# Designing an antibody Fv against an XRE-family helix-turn-helix domain

An arginine on a helix, followed directly by a glycine, marked the site on this target, the XRE-family HTH domain of a DNA-binding transcriptional regulator from Eubacteriales.

Target: MGFPERLVELRTRHGMTQKELAEKLGVSRGTIGMYEIGQRDPDTETIIKLTKIFNVSADYLMGLSDIPNPYKDTTNDSSSNADNEIKPDDNEEYFTISELIAFIKEKRKKKEGK

Starting Fv: VH: EVQLVESGGGLVKPGGSLKLSCTASGFTFNDDIMSWVRQTPEKRLEWVAFIDPAGGDAYYPDTVKGRFTISRDNAENTLYLQMSSLKSEDTAIYYCARDSEPGLDYWGLGTTLTVSS VL: DIQMTQSPSSLSASLGGRVTITCKASQDLYNRLAWYQHKPGKGPRLLIHYASKLQPGIPSRFSGSGSGRDYSFSISNLEPEDVATYYCLQNARGYSFGAGTKLELK

Co-folded model of the target and the binder:
């Protein structure tokens, strides 16, 4: 199962139409359609937005893992628990691959420094 | 009401060229993937091409790649299929189709291409 | 490329009866399978998408089911307007159609 199949699954499970997801991402409905039939790959910024919308890891979204959010049980660096406890610095939007890598590095440093 | 009206079909000799048009109305044309699908004399449906909403990316099966070009004019709500190096196997009814959620949901009536000596 | 095997190629049934058409894919479709009705002189009509979801305005006597590689389409309480050719379409990776099933009334 790869990104097109996971996108359909996640969107459908959240009760969203292609149009609704397109509005959240700032793209056309047809662009979502292209993603879902495996004919267009999303850019890194879109991947980051999708991880936030669906609360899943990029690895899950890309079909590299079967675990939707592997970090949920070990830290509060997922969005759902960030409001209640000491949190990693994850409030920024991630628009590039280098920004995503920097975000992962900061989370790893916080875990190691404890 | 969604309408898709194809035109430009006809009789062409092998090796010839022809351009099909499809005029769209009743929906926001530039939001949707648009496709050409053909029905052969054997009644098979074959996908021929589709094009992204902006018109920047086009996709083809190997059977027509390099010979057919799909394009769109979003200002005129018109989809095109430029066909060249036509073969007898290209004889078919060509349909314009809209791809929305839940898929190819509206099709035109078709226009007929016959490739014959 | 995903290969679609549609069966049967034709069938004949009585008014008020029930028919079932199947499509088998060469790989998992994850329910990305649609069913179309095609009548001469008209464009194909989308009946069912995502394996089992009826399009608005399609009578409930049309139904779809299945998962993985194996999908079925049924018409109950056959009416004269159901005489047509029926096709499945996969949209899991590009588009591929089944070969079609011609339905006739006895």
């Amino acid at each position: 199962m790869g990104f097109p199949e996971r996108l359909v699954e996640l969107r459908t499970r959240h009760g969203m139409t292609q149009k609704e997801l397109a509005e959240k991402l700032g793209v056309s409905r047809g662009t979502i359609g292209m993603y879902e039939i495996g004919q267009r790959d999303p850019d890194t910024e879109t991947i980051i937005k999708l991880t936030k919308i669906f609360n899943v890891s990029a690895d899950y979204l890309m079909g590299l893992s079967d675990i939707p959010n592997p970090y949920k049980d070990t830290t509060n660096d997922s969005s759902s628990n960030a409001d209640n406890e000491i949190k990693p610095d994850d409030n920024e939007e991630y628009f590039t691959i280098s920004e995503l890598i920097a975000f992962i590095k900061e989370k790893r440093k916080k875990k190691e420094g404890k | 009401e969604v309408q898709l009206v194809e035109s430009g079909g006809g009789l062409v000799k092998p090796g010839g060229s022809l351009k099909l048009s499809c005029t769209a109305s009743g929906f926001t044309f530039n939001d949707d993937i648009m496709s050409w699908v053909r029905q052969t004399p054997e009644k098979r449906l074959e996908w021929v091409a589709f094009i992204d909403p902006a018109g920047g990316d086009a996709y083809y099966p190997d059977t027509v790649k390099g010979r057919f070009t799909i394009s769109r004019d979003n200002a005129e709500n018109t989809l095109y299929l430029q066909m060249s190096s036509l073969k007898s196997e290209d004889t078919a009814i060509y349909y314009c189709a809209r791809d929305s959620e839940p898929g190819l949901d509206y099709w035109g009536l078709g226009t007929t291409l016959t490739v014959s000596s | 490329d995903i290969q679609m095997t549609q069966s049967p190629s034709s069938l004949s049934a009585s008014l008020g009866g029930r028919v079932t058409i199947t499509c088998k894919a060469s790989q998992d479709l994850y329910n990305r399978l649609a069913w179309y009705q095609h009548k001469p002189g008209k464009g194909p009509r989308l009946l069912i998408h995502y394996a089992s979801k009826l399009q608005p305005g399609i009578p409930s006597r049309f139904s779809g089911s299945g998962s993985g590689r194996d999908y079925s389409f049924s018409i109950s309480n056959l009416e004269p307007e159901d005489v047509a050719t029926y096709y499945c379409l996969q949209n899991a990776r590009g588009y591929s159609f089944g070969a079609g099933t011609k339905l006739e009334l006895k």

The heavy chain met that pair, Arg29 and Gly30, along with nearby Met34, while the light chain reached the target's N-terminus and Ile37. Binder residues are labelled heavy or light and numbered sequentially along each chain; all others belong to the target. Every structure and outcome here was predicted by a model, and none was measured in an experiment.

## Candidate 1

Light Leu29→Ile changed a residue with no lasting target contact, while light Ala92→His and light Tyr95→Phe changed two that grazed Ile37. The candidate came out far behind the starting design in the prediction. It had no reliable pose, and such faint original contacts did not explain the drop.

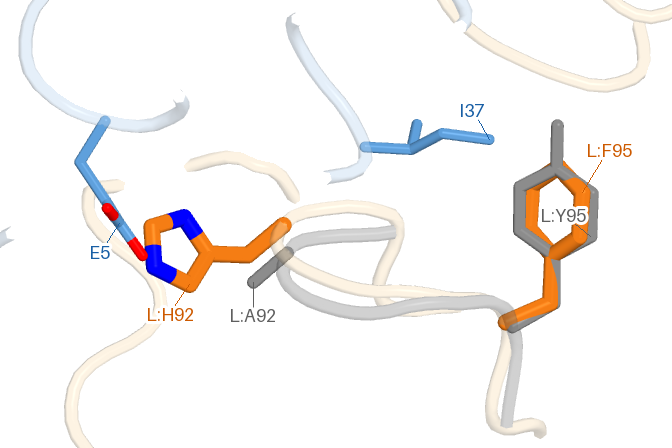
Light Ala92→His and Tyr95→Phe are overlaid on the earlier pose near target Glu5 and Ile37, with old side chains gray, new ones orange and target residues blue. Dashes in these pictures mark polar contacts in a single prediction; the text counts only contacts that most of the models share.

## Candidate 2

Heavy Asp99→Glu lengthened a CDR-H3 residue whose backbone hydrogen-bonded to Arg29. Light Asn91→Met and light Arg93→Val replaced polar residues that brushed Ile37. The prediction put this set far behind the current lead. Without a dependable pose, the loss could not be traced to either chain.

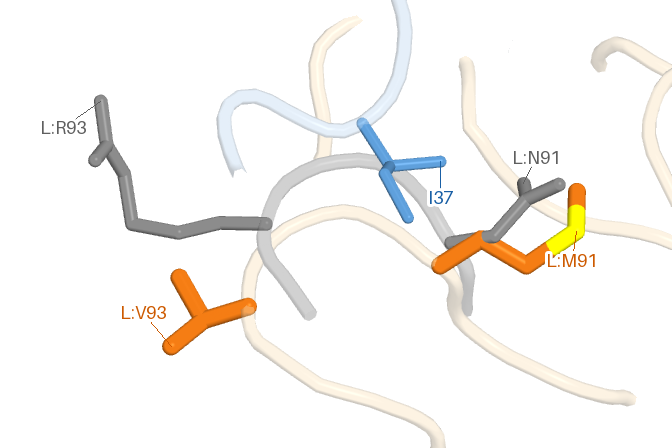
Light Arg93→Val and Asn91→Met appear with target Ile37.

## Candidate 3

Heavy Glu101→Ile replaced a CDR-H3 residue that formed a salt bridge with Arg11 and bonded to the Gln18 backbone. It came with heavy Asp31→Glu, at a backbone link to Gly30, and light Tyr95→Arg, near Ile37. Together they fell far behind in the prediction, with no clear placement. Isoleucine's side chain cannot accept hydrogen bonds, which may have contributed.

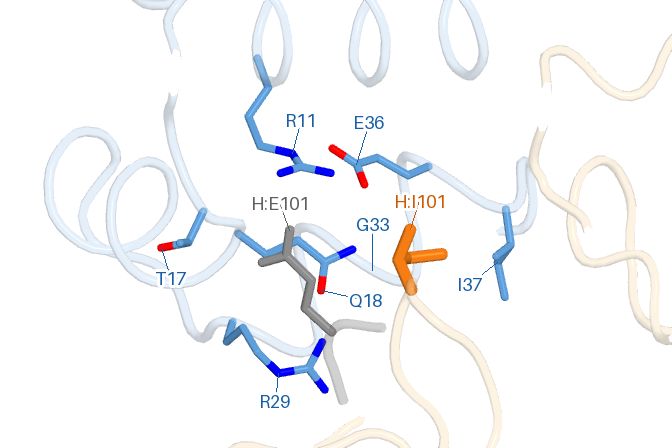
Heavy Glu101→Ile is overlaid on the earlier pose among target Arg11, Thr17, Gln18 and Arg29.

## Candidate 4

In CDR-H2, heavy Pro53→His replaced a ring resting against Ser28 and Gly30, and heavy Asp57→Glu extended a residue just within reach of Arg40. Light Asn91→Ile lay at the fringe of Glu36 and Ile37. This candidate came out behind in the prediction. Its pose was uncertain, leaving the cause open.

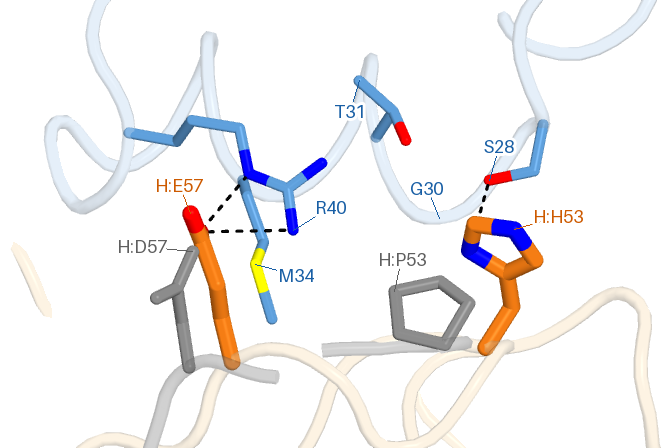
Heavy Pro53→His and Asp57→Glu are shown with target Ser28, Gly30 and Arg40.

## Candidate 5

Heavy Ile33→Tyr enlarged a CDR-H1 side chain lying against Gly30, Gly33 and Met34. Heavy Ile51→Phe altered a marginal Met34 contact, and heavy Glu101→Gln neutralized the partner of Arg11. In the prediction the trio landed far behind, without a settled pose. Crowding against the helix or the lost charge could have been responsible.

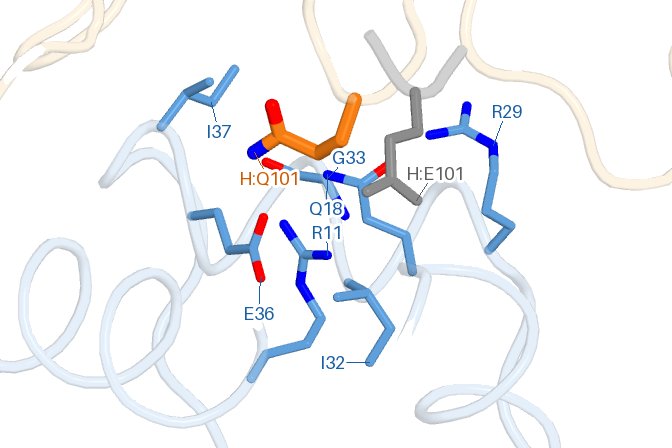
Heavy Glu101→Gln is superimposed on the earlier pose beside target Arg11, Gln18 and Arg29.

## Candidate 6

Heavy Ile33→Ser and heavy Pro53→Glu replaced two nonpolar residues that covered Gly30. Heavy Ser100→Gly trimmed one that skimmed Gln18 and Arg29. The candidate came out ahead in the prediction and became the current lead, with all three mutations carried forward.

Heavy Ser33 now hydrogen-bonded to Arg29, and heavy Glu53 to the backbone of Arg29 and Gly30. Heavy Asp52 gained a bond to Ser28 and heavy Trp47 met Gln39, although heavy Asp31 lost its Gly30 bond and heavy Asp32 its Arg29 salt bridge. Exposed backbone amides near the start of a helix suit a carboxylate, a plausible benefit that was never tested alone.

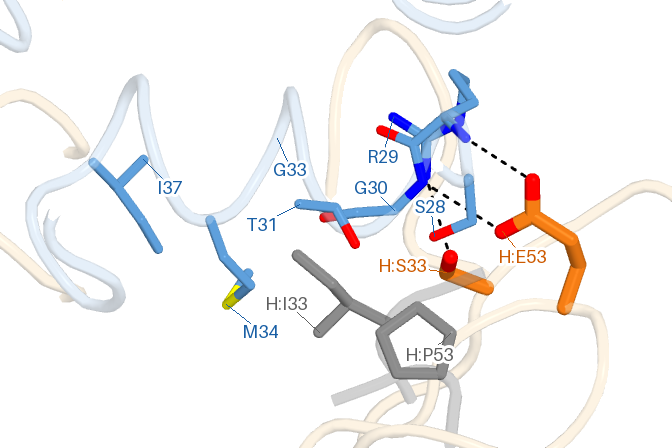
Heavy Ile33→Ser and Pro53→Glu are drawn with target Ser28, Arg29, Gly30 and Met34.

## Candidate 7

Heavy Asp52→Gln changed the partner of Ser28, and heavy Tyr59→His shrank a ring spanning Met34, Gln39 and Arg40. Light Arg93→Lys altered a residue that now touched Pro4 and paired with Glu5. The predicted result was far behind the current lead. No trustworthy pose emerged; perhaps these contacts depended on shape as well as polarity.

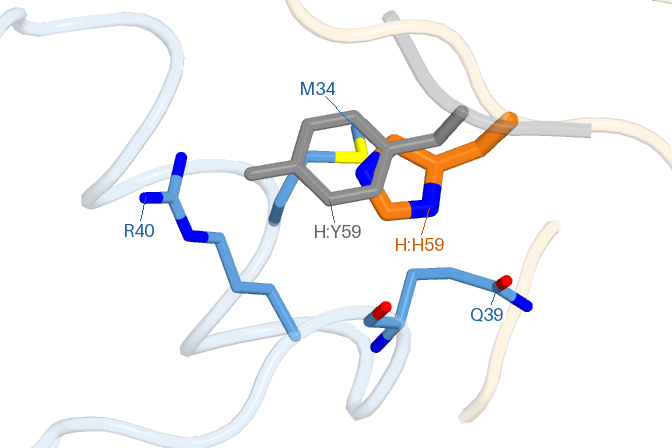
Heavy Tyr59→His appears beside target Met34, Gln39 and Arg40.

## Candidate 8

Heavy Tyr59→Phe removed a hydroxyl from a residue bonded to Arg40, heavy Glu101→Ile removed the acid facing Arg11 and Gln18, and light Ala92→Asn enlarged a residue grazing Glu5. This combination finished far behind in the prediction.

Light Asn92 gained a hydrogen bond to Glu5, but heavy Phe59 made none to Arg40. Heavy Ile101 bonded to Gln18 through its own backbone and had no salt bridge. Heavy Ser33 and heavy Asp99 also lost their bonds to Arg29, suggesting a wider disturbance of the polar contacts.

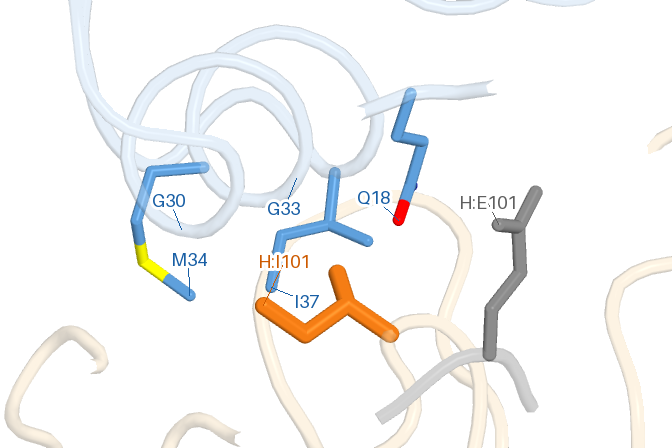
Heavy Glu101→Ile is shown near target Gln18, Gly33 and Met34, with the old binder laid onto the new pose.

## Candidate 9

Heavy Ala58→Thr was a lone mutation at a CDR-H2 position without a stable target contact. The prediction placed it ahead, and it was kept in the current lead.

The backbone of heavy Thr58 bonded to Arg40, heavy Tyr59 moved its hydrogen bond from Arg40 to Gln39, and heavy Trp47 settled against Met34 and Ile37. Since the new bond used the backbone, the β-branched side chain probably helped by shaping the local strand.

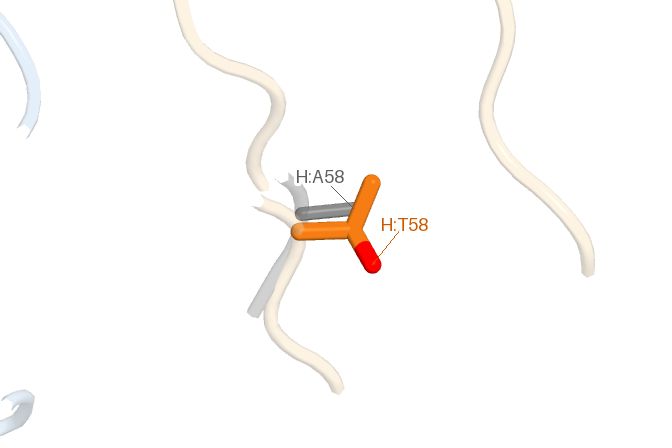
Heavy Ala58→Thr is shown with no target residue close enough to draw.

## Candidate 10

Heavy Ser33→Asn and heavy Asp52→Glu lengthened the hydrogen-bond partners of Arg29 and Ser28, respectively. Light Tyr30→Gln removed a CDR-L1 ring lying on Met1 and Glu5. These came out far behind in the prediction. The pose was unresolved, so crowding and lost aromatic packing remained only possibilities.

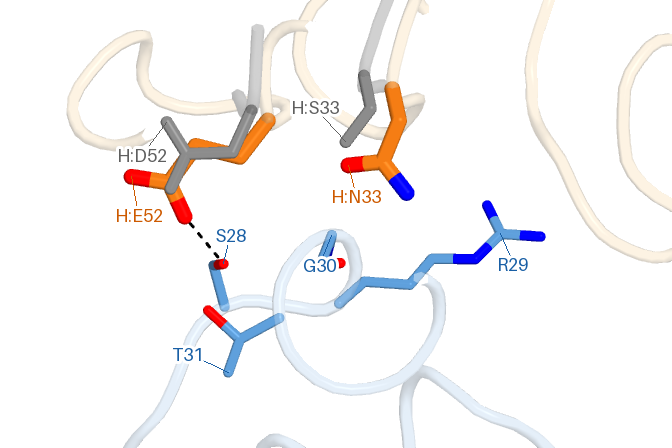
Heavy Asp52→Glu and Ser33→Asn appear with target Ser28, Arg29, Gly30 and Thr31.

## Candidate 11

Heavy Glu53→Asn shortened and neutralized the residue holding the Arg29 and Gly30 backbone. Light Arg93→Leu removed the charge paired with Glu5, and light Tyr95→Phe altered a ring now against Ile37. The prediction left the candidate far behind, with no convincing pose. Giving up two charged contacts was a likely cost.

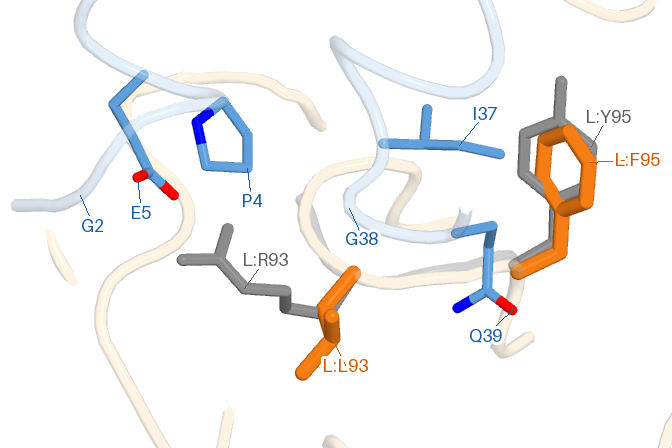
Light Arg93→Leu and Tyr95→Phe are overlaid on the earlier pose near target Pro4, Glu5 and Ile37.

## Candidate 12

Heavy Asp57→Gln, heavy Glu101→Trp and light Arg93→Asn replaced the salt-bridge partners of Arg40, Arg11 and Glu5, respectively. This set ended far behind the current lead in the prediction. It could not be placed reliably, possibly because neutral side chains no longer complemented the target's charges.

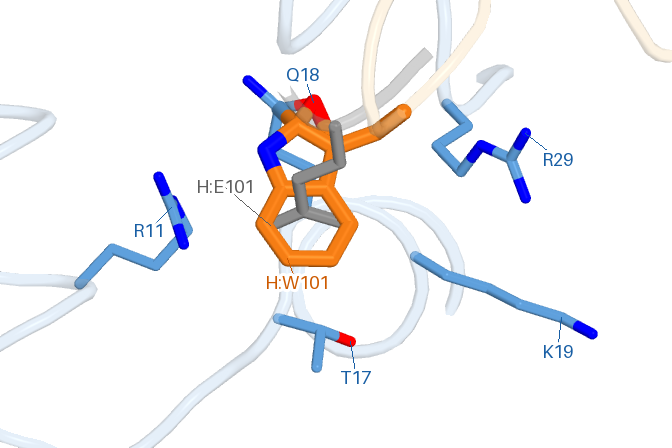
Heavy Glu101→Trp is drawn among target Arg11, Gln18, Lys19 and Arg29.

## Candidate 13

Light Asn91→Leu swapped a CDR-L3 amide, in slight contact with Glu36 and Ile37, for a hydrocarbon of similar size. It came out about level in the prediction and was not carried forward. Leucine touched the same residues just as faintly, suggesting that this position contributed little directly.

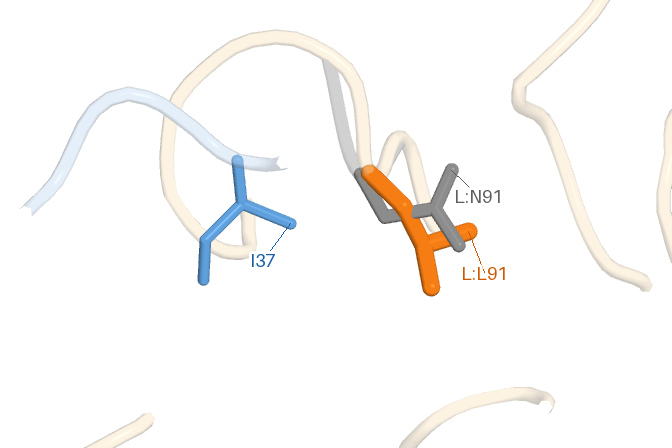
Light Asn91→Leu is shown beside target Ile37.

## Candidate 14

Heavy Tyr59→Phe, light Tyr30→Arg and light Tyr95→Met each replaced a tyrosine. The first had touched Met34 and Gln39, the second Met1 and Glu5, and the third Ile37. In the prediction they dropped far behind.

Heavy Phe59 and light Arg30 kept some packing but no hydrogen bonds, and light Met95 made no lasting contact. Heavy Thr58 lost its Arg40 bond, while light Arg32 sat close to Arg11. Thinner packing and repulsion between like charges may both have mattered.

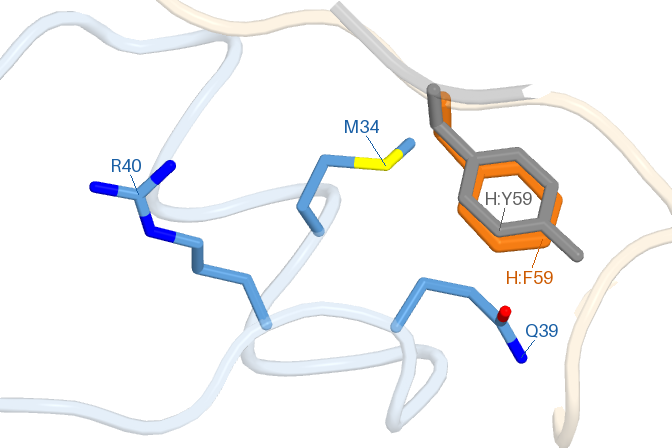
Heavy Tyr59→Phe appears with target Met34, Gln39 and Arg40.

## Candidate 15

Heavy Asn30→Ser, heavy Ala54→Lys and heavy Pro102→Ile changed one residue in each heavy CDR, none in regular contact with the target. The candidate moved ahead in the prediction, and all three mutations entered the current lead.

The new residues made no regular contact either. However, heavy Glu53 reached Ser28, and heavy Glu101 traded its Arg11 salt bridge for a bond to the Lys19 backbone and packing against Arg29. Heavy Gly100 lost a backbone bond to Arg29. The gain may have come from loop adjustments, with no single mutation identifiable as the cause.

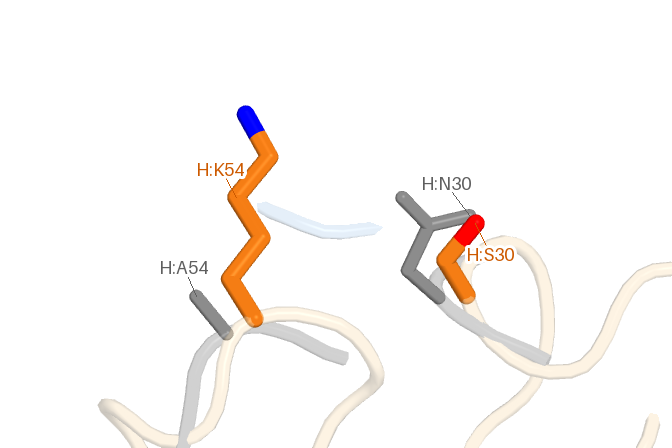
Heavy Ala54→Lys and Asn30→Ser are shown with no target residue near enough to include.

## Candidate 16

Heavy Phe50→Leu removed a ring covering Gly30 and Met34, and heavy Gly100→Asp added an acid near Gln18 and Arg29. Heavy Glu101→Arg reversed the charge facing the Gln18 and Lys19 backbone. The prediction ranked this far behind and gave no firm pose. Arginine's side chain cannot accept bonds from backbone amides, which offered one explanation.

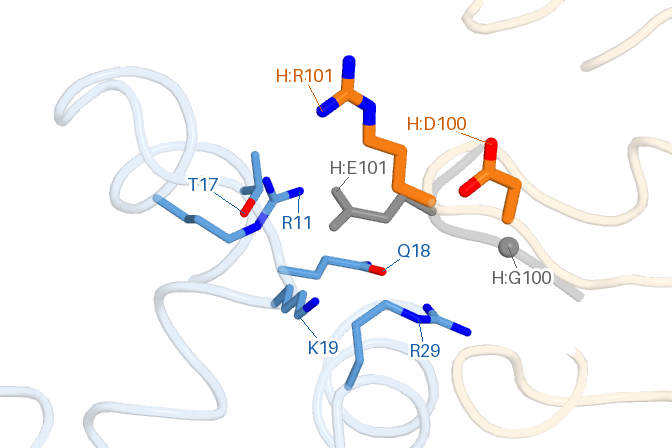
Heavy Glu101→Arg and Gly100→Asp are superimposed on the earlier pose near target Gln18, Lys19 and Arg29.

## Candidate 17

Heavy Phe50→Ile changed the ring over Gly30 and Met34, heavy Asp52→Glu the partner of Ser28, and heavy Thr58→Gln the residue whose backbone held Arg40. The candidate came out behind in the prediction.

Heavy Glu52 kept the Ser28 bond and reached Gly30 and Met34, but heavy Ile50 left Gly30 and heavy Gln58 lost the Arg40 bond. Heavy Trp47 and heavy Tyr59 both came off Met34, so the new contacts apparently did not make up for its lost aromatic cover.

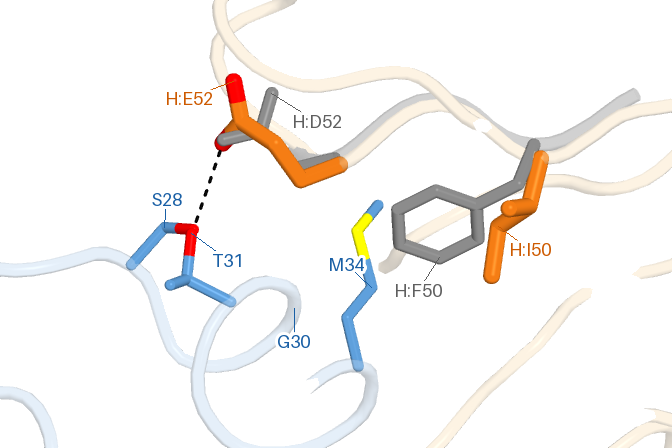
Heavy Asp52→Glu and Phe50→Ile are drawn with target Ser28, Gly30, Thr31 and Met34.

## The resulting design

Candidate 15 was the overall best, far ahead of the start in the prediction. Its mutations were all in the heavy chain: Asn30→Ser, Ile33→Ser, Pro53→Glu, Ala54→Lys, Ala58→Thr, Ser100→Gly and Pro102→Ile.

Final Fv: VH: EVQLVESGGGLVKPGGSLKLSCTASGFTFSDDSMSWVRQTPEKRLEWVAFIDEKGGDTYYPDTVKGRFTISRDNAENTLYLQMSSLKSEDTAIYYCARDGEIGLDYWGLGTTLTVSS VL: DIQMTQSPSSLSASLGGRVTITCKASQDLYNRLAWYQHKPGKGPRLLIHYASKLQPGIPSRFSGSGSGRDYSFSISNLEPEDVATYYCLQNARGYSFGAGTKLELK

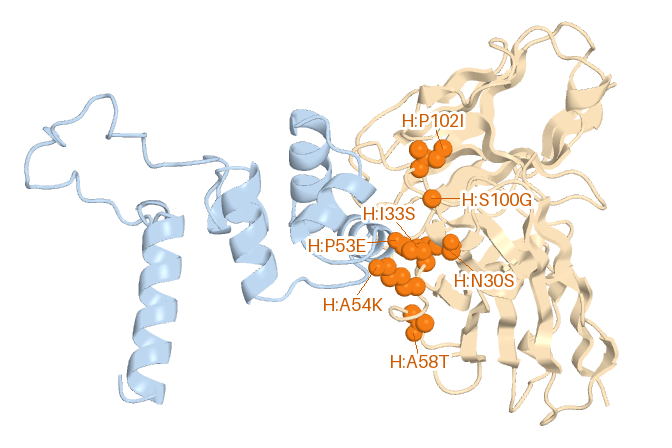
The final complex shows the target in pale blue and the binder in pale orange, with side chains that differ from the start as orange spheres.

## What this target wants from a binder

Around Ser28, Arg29 and Gly30, the predictions favored a small hydroxyl at heavy 33 and acids at heavy 52 and 53. Met34 suited an aromatic surround of heavy Trp47, heavy Phe50 and heavy Tyr59, whose hydroxyl could also reach Gln39. Arg40 was met by heavy Asp57 and the backbone of heavy Thr58, the only gain isolated to one mutation. Heavy Glu101 served the Gln18 and Lys19 backbone. The light chain supplied tyrosines at 30 and 95 for Met1 and Ile37, and arginine at 93 for Glu5.

The predictions disfavored every set that replaced heavy Glu101, heavy Asp52, light Arg93 or an interface aromatic, although these were always changed alongside other residues. They favored keeping those contacts, offering hydrogen-bond acceptors to exposed target backbone, and adjusting heavy-chain loop positions just outside the interface.